The target is riboflavin biosynthesis protein from Poribacteria bacterium.

Target sequence: MKIFVDFRSIALTKANVAVTVGVFDGVHIGHQTVIQRLISKAKNRDLLAAVLIFDPSPVEYFQSNQHKSSLTDRNQKITIFERLGLDLMVMVPFSSSIVRQSADEFLQEVLIRQLRAKAVVSGYDWQFGKGRAGNPRFLKSVGERHGVDIEIVAPRYIDGKPVHSTWIRKEVERGNLNLVANLLGRKYAIAGTVIKGDQRGRKIGFPTVNINTGELVLPPSGVYAIRANFGDRSFEGVLNMGTRPSFDDQKFQVEAHLFDFNQIVYGQQVEMTLVDKIREERKFSDLDGLTNQIRADIDSARSALLRTKF

Starting minibinder sequence: SFEELEEVLEERARSNPKAREFLEAVQELKERETARLRRAGFSEEEIAAALDQDWELKFLAGTMRDLIEALR

Predicted starting complex, target first:
């Protein structure tokens, strides 16, 4: 998959595309259906399959620093889109300039002229599907005026509800990770950058890596069995999420102890798949209590990881 | 709805310069398109529907909810 960071970069390509546009946060089963339909249409029409995403996103544009609302980061989206078989990814900054254009101007200037779109495949927002707003026939008629094939894809349903990112974010926050896996078509994974921590785990014989997860939605605080990926290398481990019980009571930490792991990885990207929740947070009155609990957590995590393989 | 987006933007614009800039852009488009459609003889109800359709086409379904959530 080729990646472009703005419209100017893609203007150098001579390829015609089938395109889908959106945020695609989580790349959930509804998004995957849209992308699969896009790829099929692109193949049938001898087009490249392209996704246009807003990056920075609306959340990042408005600088909602205290709002953890993302299900996927940029690297997770890239990995999922490559796996799905997309040819092109175009990252466009979310900005006020897009809304100064009418819908016809956006379609003509951005999609047709700059992207060379011959087809557009879009999801359907059920909230706007009843009335004139979001009417699939209206969108199709706009495409016909501009010589572009527009296809609208129906939403996917789980438990009688349409799958969308807001629902998934709430279920992650509630810790309903099995339902989240059904909605995403994969287990929830927390990605981020390895950062330097206090190295307290090393002093007690359990070295840890600290993870900056950015704007990713986190499940409830606690201890989790995980699989961590650094590119193509995979490690099993234990993840602790919570507020430190020390004198710094405001600092939330994401820390992982990886099994059979002895590498310096500061500044590297990691993806941590949440396999199972082992326990809630606990406070410890002494070091022996903490050390014994960590040993028990490692044993529990190894058992949970073995069960998941089978 | 477009009205819900405007309400959230107005509240957020009090403390966020990017939300203020975005609200101004939204209002400029709204004024321009409203004036165009009135000159073409459309009713106020028809104009409101056209503004909602403009958002759906521009962001191709589902993005208005994401925008509202990002602002709250």
């Amino acid at each position: 998959m080729k990646i472009f960071v703005d419209f100017r970069s893609i203007a150098l390509t001579k390829a015609n595309v089938a395109v889908t546009v959106g945020v695609f946060d989580g790349v959930h089963i509804g998004h995957q259906t849209v992308i699969q339909r896009l790829i099929s249409k692109a193949k049938n029409r001898d087009l490249l399959a392209a996704v246009l995403i807003f990056d920075p996103s609306p959340v990042e544009y408005f600088q909602s620093n205290q709002h953890k609302s993302s299900l996927t980061d940029r690297n997770q989206k890239i990995t999922i889109f490559e796996r799905l078989g997309l040819d092109l990814m175009v990252m466009v900054p979310f900005s006020s300039s897009i809304v100064r254009q009418s819908a016809d101007e956006f379609l003509q200037e951005v999609l047709i002229r700059q992207l060379r779109a011959k087809a557009v495949v879009s999801g359907y927002d059920w909230q706007f599907g009843k009335g004139r707003a979001g009417n699939p026939r209206f969108l199709k008629s706009v495409g016909e005026r501009h010589g572009v094939d527009i296809e609208i894809v129906a939403p996917r349903y789980i438990d009688g509800k349409p799958v969308h990112s807001t629902w998934i974010r709430k279920e992650v926050e509630r810790g309903n990770l099995n339902l989240v896996a059904n909605l995403l078509g994969r287990k929830y994974a927390i990605a981020g950058t390895v950062i330097k921590g206090d190295q307290r785990g090393r002093k007690i014989g359990f070295p840890t890596v600290n993870i900056n997860t950015g704007e990713l939605v986190l499940p409830p605080s606690g201890v989790y069995a995980i699989r961590a990926n650094f590119g193509d290398r995979s490690f099993e481990g234990v993840l602790n999420m919570g507020t430190r019980p020390s004198f710094d009571d405001q600092k939330f930490q994401v820390e992982a102890h990886l099994f059979d792991f002895n590498q310096i990885v500061y500044g590297q990207q990691v993806e941590m798949t949440l396999v199972d929740k082992i326990r809630e947070e606990r406070k410890f009155s002494d070091l022996d209590g903490l050390t014994n609990q960590i040993r028990a957590d490692i044993d529990s995590a190894r058992s949970a990881l073995l069960r998941t393989k089978f | 709805s477009f009205e819900e987006l405007e309400e959230v933007l107005e509240e957020r614009a009090r403390s966020n310069p990017k939300a203020r800039e975005f609200l101004e852009a939204v209002q400029e488009l709204k004024e321009r398109e409203t004036a165009r459609l009135r000159r073409a003889g459309f009713s106020e109800e028809e104009i409101a529907a056209a503004l909602d359709q403009d958002w759906e086409l521009k962001f191709l379904a589902g993005t208005m909810r994401d925008l509202i959530e990002a602002l709250r």

All structures and binding changes here are computed predictions, not measurements.

Step 1. Would you estimate that the binder mutation Lys18Phe strengthens, weakens or preserves binding to the target?

Prediction: Weakens, by this estimate. Lys18, in helix 2, rests against the target's Tyr61. The phenylalanine variant cannot be placed reliably, so its contacts offer no explanation. The starting design stays.

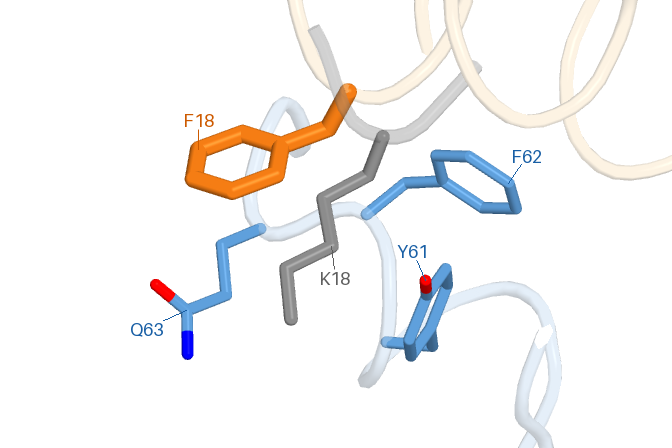
Lys18Phe, with the old side chain gray, the new one orange, and target Tyr61, Phe62 and Gln63 blue. In every panel, a dashed line is a polar contact in that particular model; the description keeps to bonds found in a majority of the models.

Step 2. For the Lys18Glu and Ala70Ile variant, in which direction does predicted binding move, if any?

Prediction: Downward: modelled binding deteriorates. Lys18 originally meets target Tyr61, and Ala70, in helix 4, meets target Val59. The variant's position is uncertain, and neither mutation can be blamed alone.

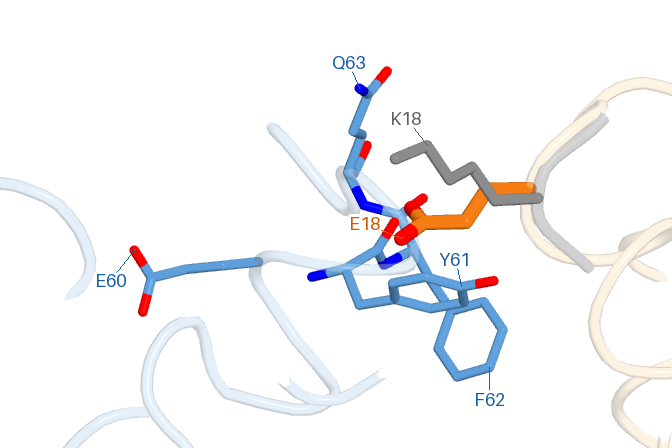
Lys18Glu, overlaid on the earlier pose, near target Glu60, Tyr61 and Phe62.

Step 3. Could Lys58Gln with Leu71Asn give the binder a tighter predicted hold?

Prediction: No, a looser hold is expected. Lys58, in helix 3, hydrogen-bonds to the backbone of target Gln101, while Leu71, in helix 4, lies against target Phe62. Losing a charge or a hydrophobic contact could hurt, but no dependable pose emerges.

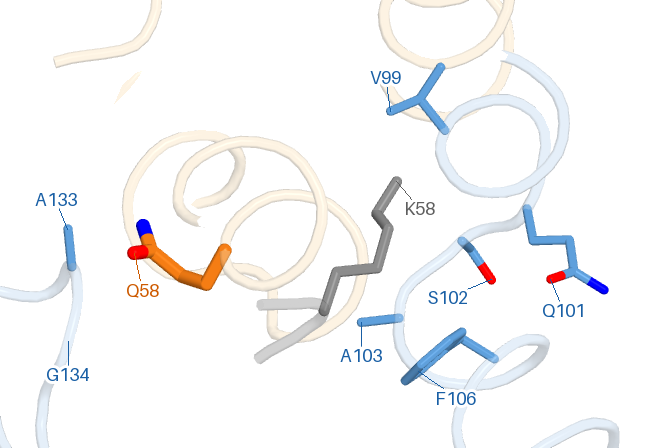
Lys58Gln, overlaid on the earlier pose, near target Val99, Gln101 and Phe106.

Step 4. What is your best estimate: does Asp66Asn strengthen, weaken or preserve binding?

Prediction: Weakens, by this estimate. Asp66, in helix 4, forms a salt bridge with target Arg169. Asparagine is similar in size but neutral, which suggests that the charge matters, although the variant has no trustworthy pose.

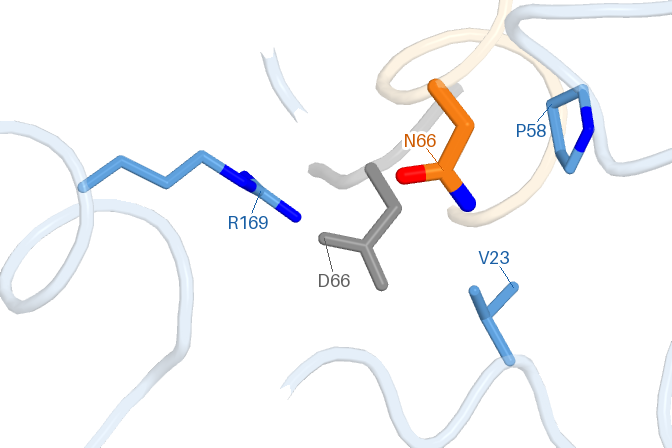
Asp66Asn, overlaid on the earlier pose, near target Val23, Pro58 and Arg169.

Step 5. For Leu60His, what is the direction of any predicted change in binding?

Prediction: Upward: computed binding improves greatly. In the loop between helices 3 and 4, leucine touches target Val21, whereas histidine meets target Gly22, Phe24 and Gly123. Binder Phe42 and Gln53 also gain contacts around target Phe138. A branched hydrophobic side chain may suit this loop poorly. This becomes the best design so far.

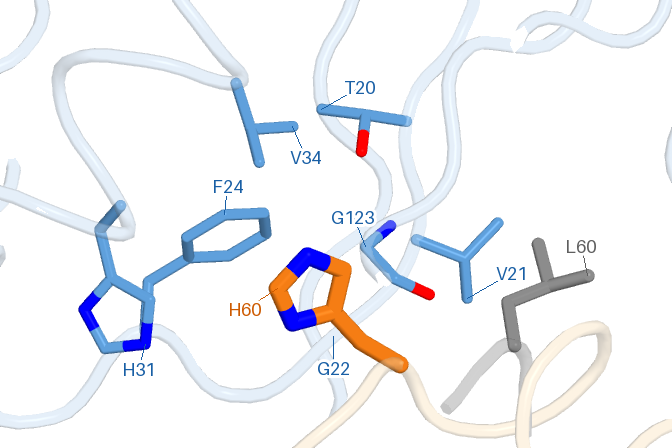
Leu60His among target Val21, Gly22, Phe24 and Gly123.

Step 6. Could Glu69Asn tighten the modelled hold on the target?

Prediction: No, the modelled hold loosens. Glu69, in helix 4, leans on target Thr166, which the shorter asparagine scarcely reaches, so length may matter. Binder Leu9 and Ala19 also lose contact with target Phe62.

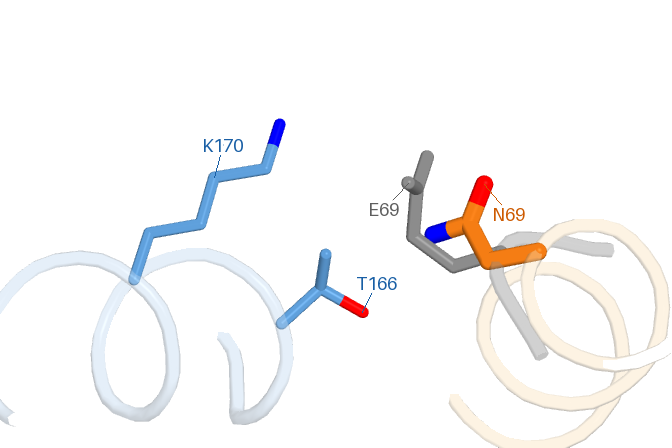
Glu69Asn beside target Thr166 and Lys170.

Step 7. Would you expect Arg65Asn with Asp66Gln to strengthen, weaken or preserve binding?

Prediction: Weakens it sharply, by this estimate. In helix 4, Arg65 forms a salt bridge with target Asp125, and Asp66 pairs with target Arg169 while hydrogen-bonding to target Thr166. The neutral replacements only graze the surface. Lost charge pairing is a likely cause, though each mutation's share is unknown.

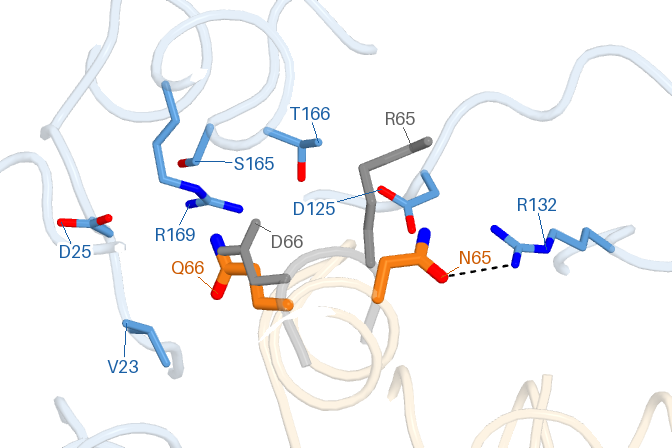
Arg65Asn and Asp66Gln near target Asp125, Thr166 and Arg169.

Step 8. For His60Gly, which way does predicted binding go, if it moves?

Prediction: Upward: predicted binding improves. Glycine gives up histidine's packing and only brushes target Val21 and Gly22. However, binder Arg36 gains a salt bridge with target Asp104, and binder Thr63 moves from target Pro58 to Val23. A less bulky, more flexible loop may let the helices settle. Gly60 is carried forward.

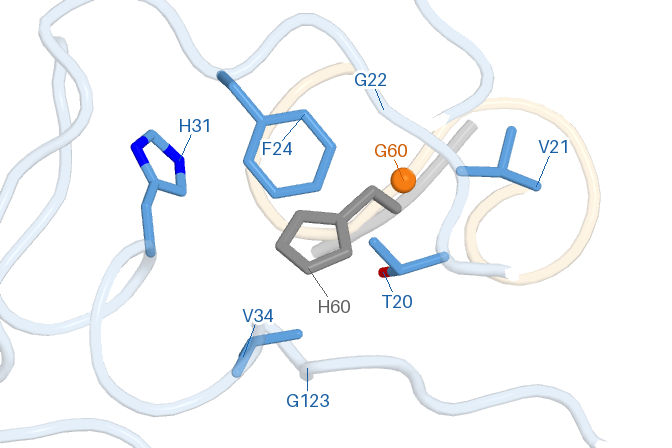
His60Gly among target Val21, Gly22, Phe24 and Gly123.

Step 9. Could Leu57Met give a tighter predicted hold?

Prediction: No, the computed hold stays similar. Leu57, in helix 3, contacts target Ala103 and Leu139, and methionine also reaches target Leu107 and Val142. Binder Phe42 loses its packing, perhaps offsetting that gain. Leucine is retained.

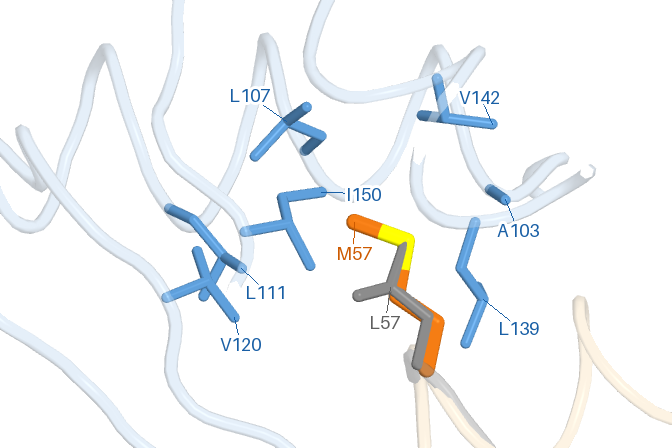
Leu57Met among target Ala103, Leu107, Leu139 and Val142.

Step 10. By your estimate, does Glu21Tyr with Glu46Phe strengthen, weaken or preserve binding?

Prediction: Weakens it greatly, by this estimate. Glu21, in helix 2, hydrogen-bonds to target Tyr61, and Glu46, in helix 3, forms a salt bridge with target Arg137. With the aromatic replacements the binder shifts: Tyr21 finds no lasting partner, and Phe46 meets target Ile3 and Phe4. Either lost polar contact might help orient the binder.

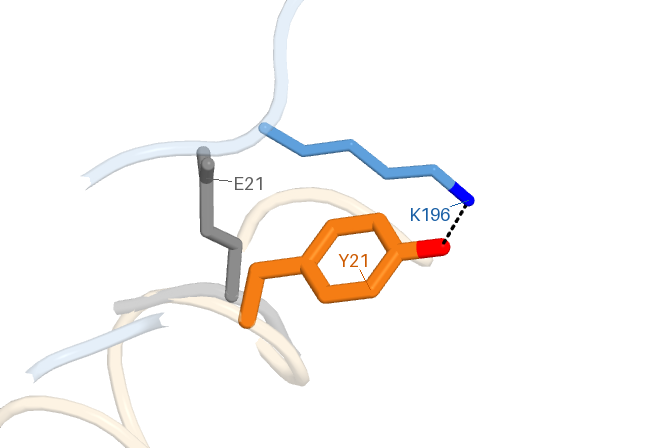
Glu21Tyr near target Lys196, with the old binder overlaid on the new pose.

Step 11. For Phe42Tyr with Glu56Gly, what direction does any predicted change take?

Prediction: No clear change in modelled binding. Loop residue Phe42 touches target Arg137 and Phe138, and tyrosine keeps only the former. In helix 3, glycine removes Glu56's hydrogen bond to the backbone of target Asp125. Binder Gln53 gains one to the backbone of target Phe138, possibly compensating. Neither mutation is kept.

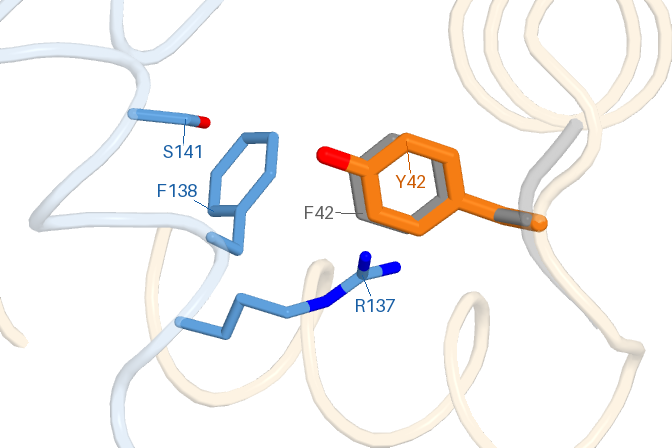
Phe42Tyr beside target Arg137, Phe138 and Ser141.

Step 12. Might Lys18Glu with Lys58Arg tighten the predicted hold?

Prediction: No, a similar hold is expected. Glu18 loses lysine's packing and its hydrogen bond to the backbone of target Tyr61. Arg58 keeps the bonds to the target backbone at Val99 and Gln101 and adds Ile98. These effects may cancel, or both may be small. Both lysines stay.

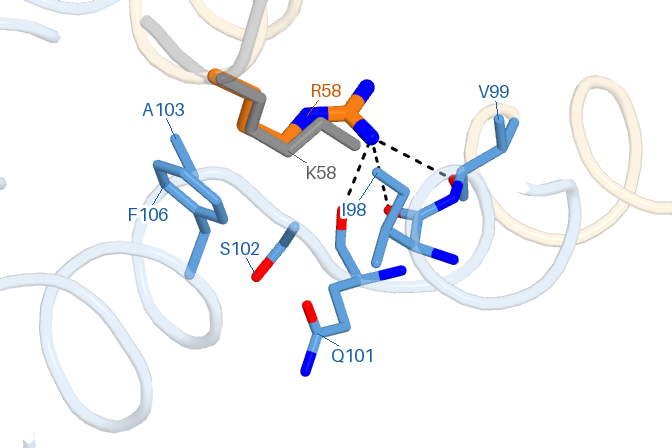
Lys58Arg near target Ile98, Val99, Gln101 and Phe106.

Step 13. Is Lys58Ile with Ala70Trp expected to strengthen, weaken or preserve binding?

Prediction: Weakens it severely, by this estimate. Ile58 still touches target Phe106, but its side chain cannot donate hydrogen bonds. The bulky Trp70 contacts target Val59 and Ser64, while its backbone loses the bond to target Gln63. Either loss could contribute.

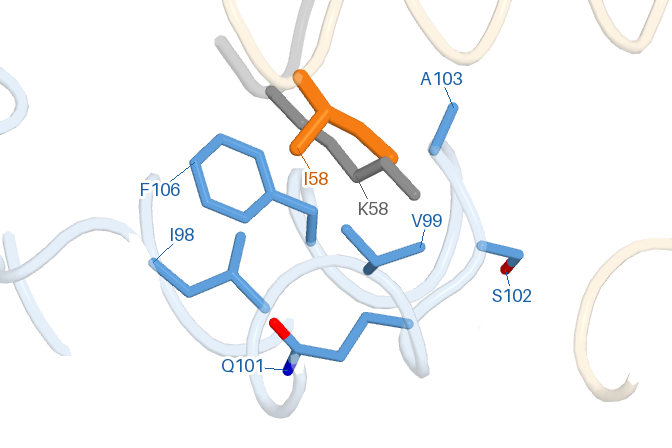
Lys58Ile near target Val99, Gln101, Ala103 and Phe106.

Step 14. For Asp54Ser with Leu57Phe, which way, if any, does computed binding shift?

Prediction: Upward: computed binding improves. In helix 3, Ser54 gives up aspartate's hydrogen bond to the backbone of target Ala103. Phe57 keeps leucine's partners and adds target Phe106, Leu107, Leu111, Val120 and Ile150. Fuller occupation of this hydrophobic pocket is a plausible reason, but neither mutation is tested alone. Both join the best design so far.

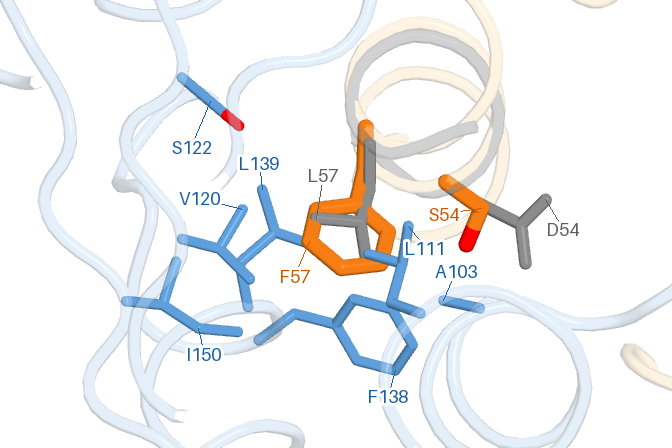
Asp54Ser and Leu57Phe near target Ala103, Leu111, Val120, Phe138 and Ile150.

Step 15. Could Gly60Ile with Arg65His produce a tighter modelled hold?

Prediction: No, a far looser hold is predicted. Ile60 presses against target Val21, Gly22 and Phe24, where glycine makes little contact, and binder Thr63 loses target Val23. His65 still touches target His164 but lacks arginine's salt bridge with target Asp125. Loop crowding, lost charge pairing or both may be responsible.

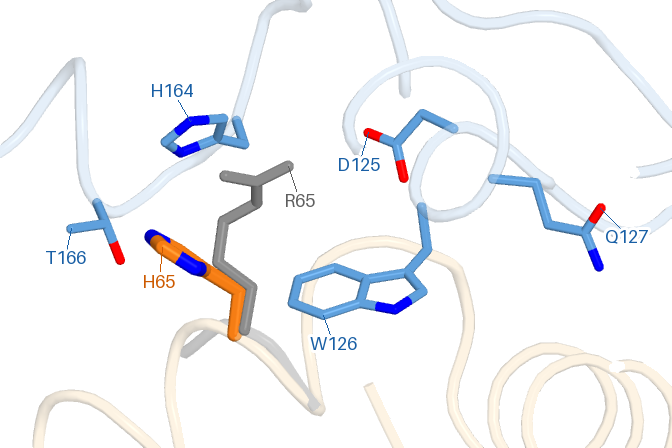
Arg65His near target Asp125, His164 and Thr166.

Step 16. Would you estimate that Lys58Arg with Asp66Glu strengthens, weakens or preserves binding?

Prediction: Preserves it, by this estimate. Arg58 still hydrogen-bonds to the target backbone at Val99 and Gln101, and Glu66 maintains the salt bridge with target Arg169, though not the bond to target Thr166. Conserved charges probably explain the tolerance. Neither mutation is adopted.

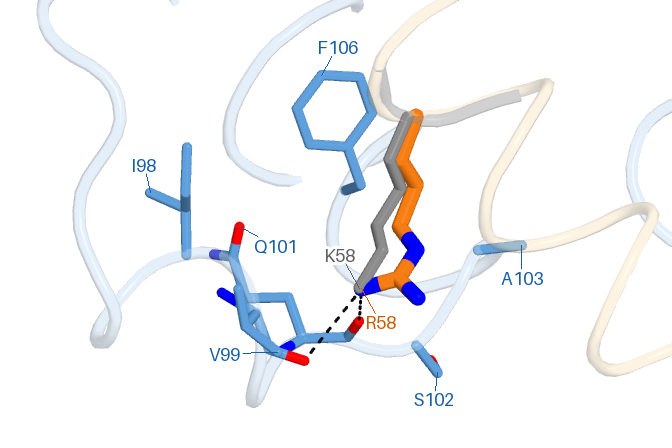
Lys58Arg beside target Val99, Gln101, Ala103 and Phe106.

Step 17. For Lys58Ala, what is the direction of any change in predicted binding?

Prediction: Downward: predicted binding deteriorates, so lysine stays. Alanine still touches target Phe106 but loses the hydrogen bonds to the target backbone at Ile98, Val99 and Gln101. Made alone, this mutation suggests that a long, positively charged donor matters here.

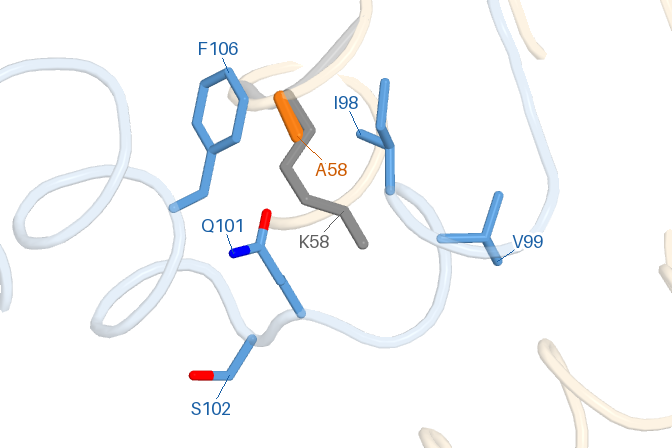
Lys58Ala near target Ile98, Val99, Gln101 and Phe106.

The best design overall comes from step 14. It differs from the start by Asp54Ser, Leu57Phe and Leu60Gly, and is predicted to bind far better, with a confidently modelled interface.

Final sequence: SFEELEEVLEERARSNPKAREFLEAVQELKERETARLRRAGFSEEEIAAALDQSWEFKFGAGTMRDLIEALR

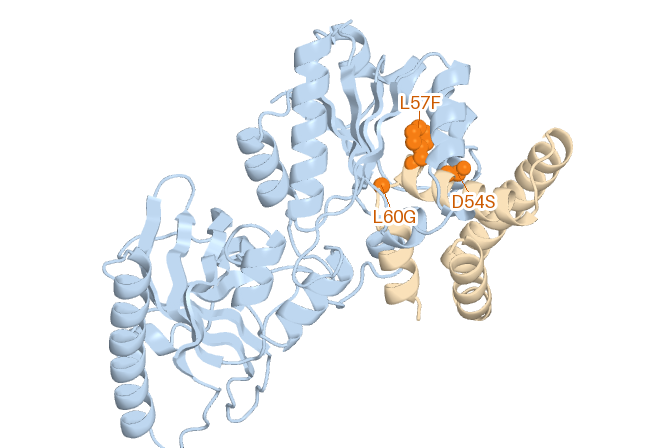
The final complex, with the target pale blue, the binder pale orange and side chains that differ from the start as orange spheres.

Against this target, the predictions favor hydrophobic packing supported by charged anchors. Binder Phe57, favored together with Ser54, fills the pocket lined by target Leu107, Leu111, Val120 and Leu139. Binder Phe22 and Phe59 cover target Phe94 and Val99, and binder Leu67 and Leu71 cover target Phe62, although none of these is tested alone.

On the binder, position 58 favors lysine or arginine to reach the target backbone around Val99. Position 65 appears to suit arginine, facing target Asp125, and position 66 an acidic side chain, facing target Arg169. Glutamate fares better than asparagine at 69, and glycine is the best residue tried at 60.

The predictions argue against branched hydrophobic residues at binder position 60, removing the charge at 58 or 66, and phenylalanine at 18. Neutral residues at 65, bulky ones at 70 and aromatics at 21 and 46 also look unfavorable, though that evidence comes only from paired mutations.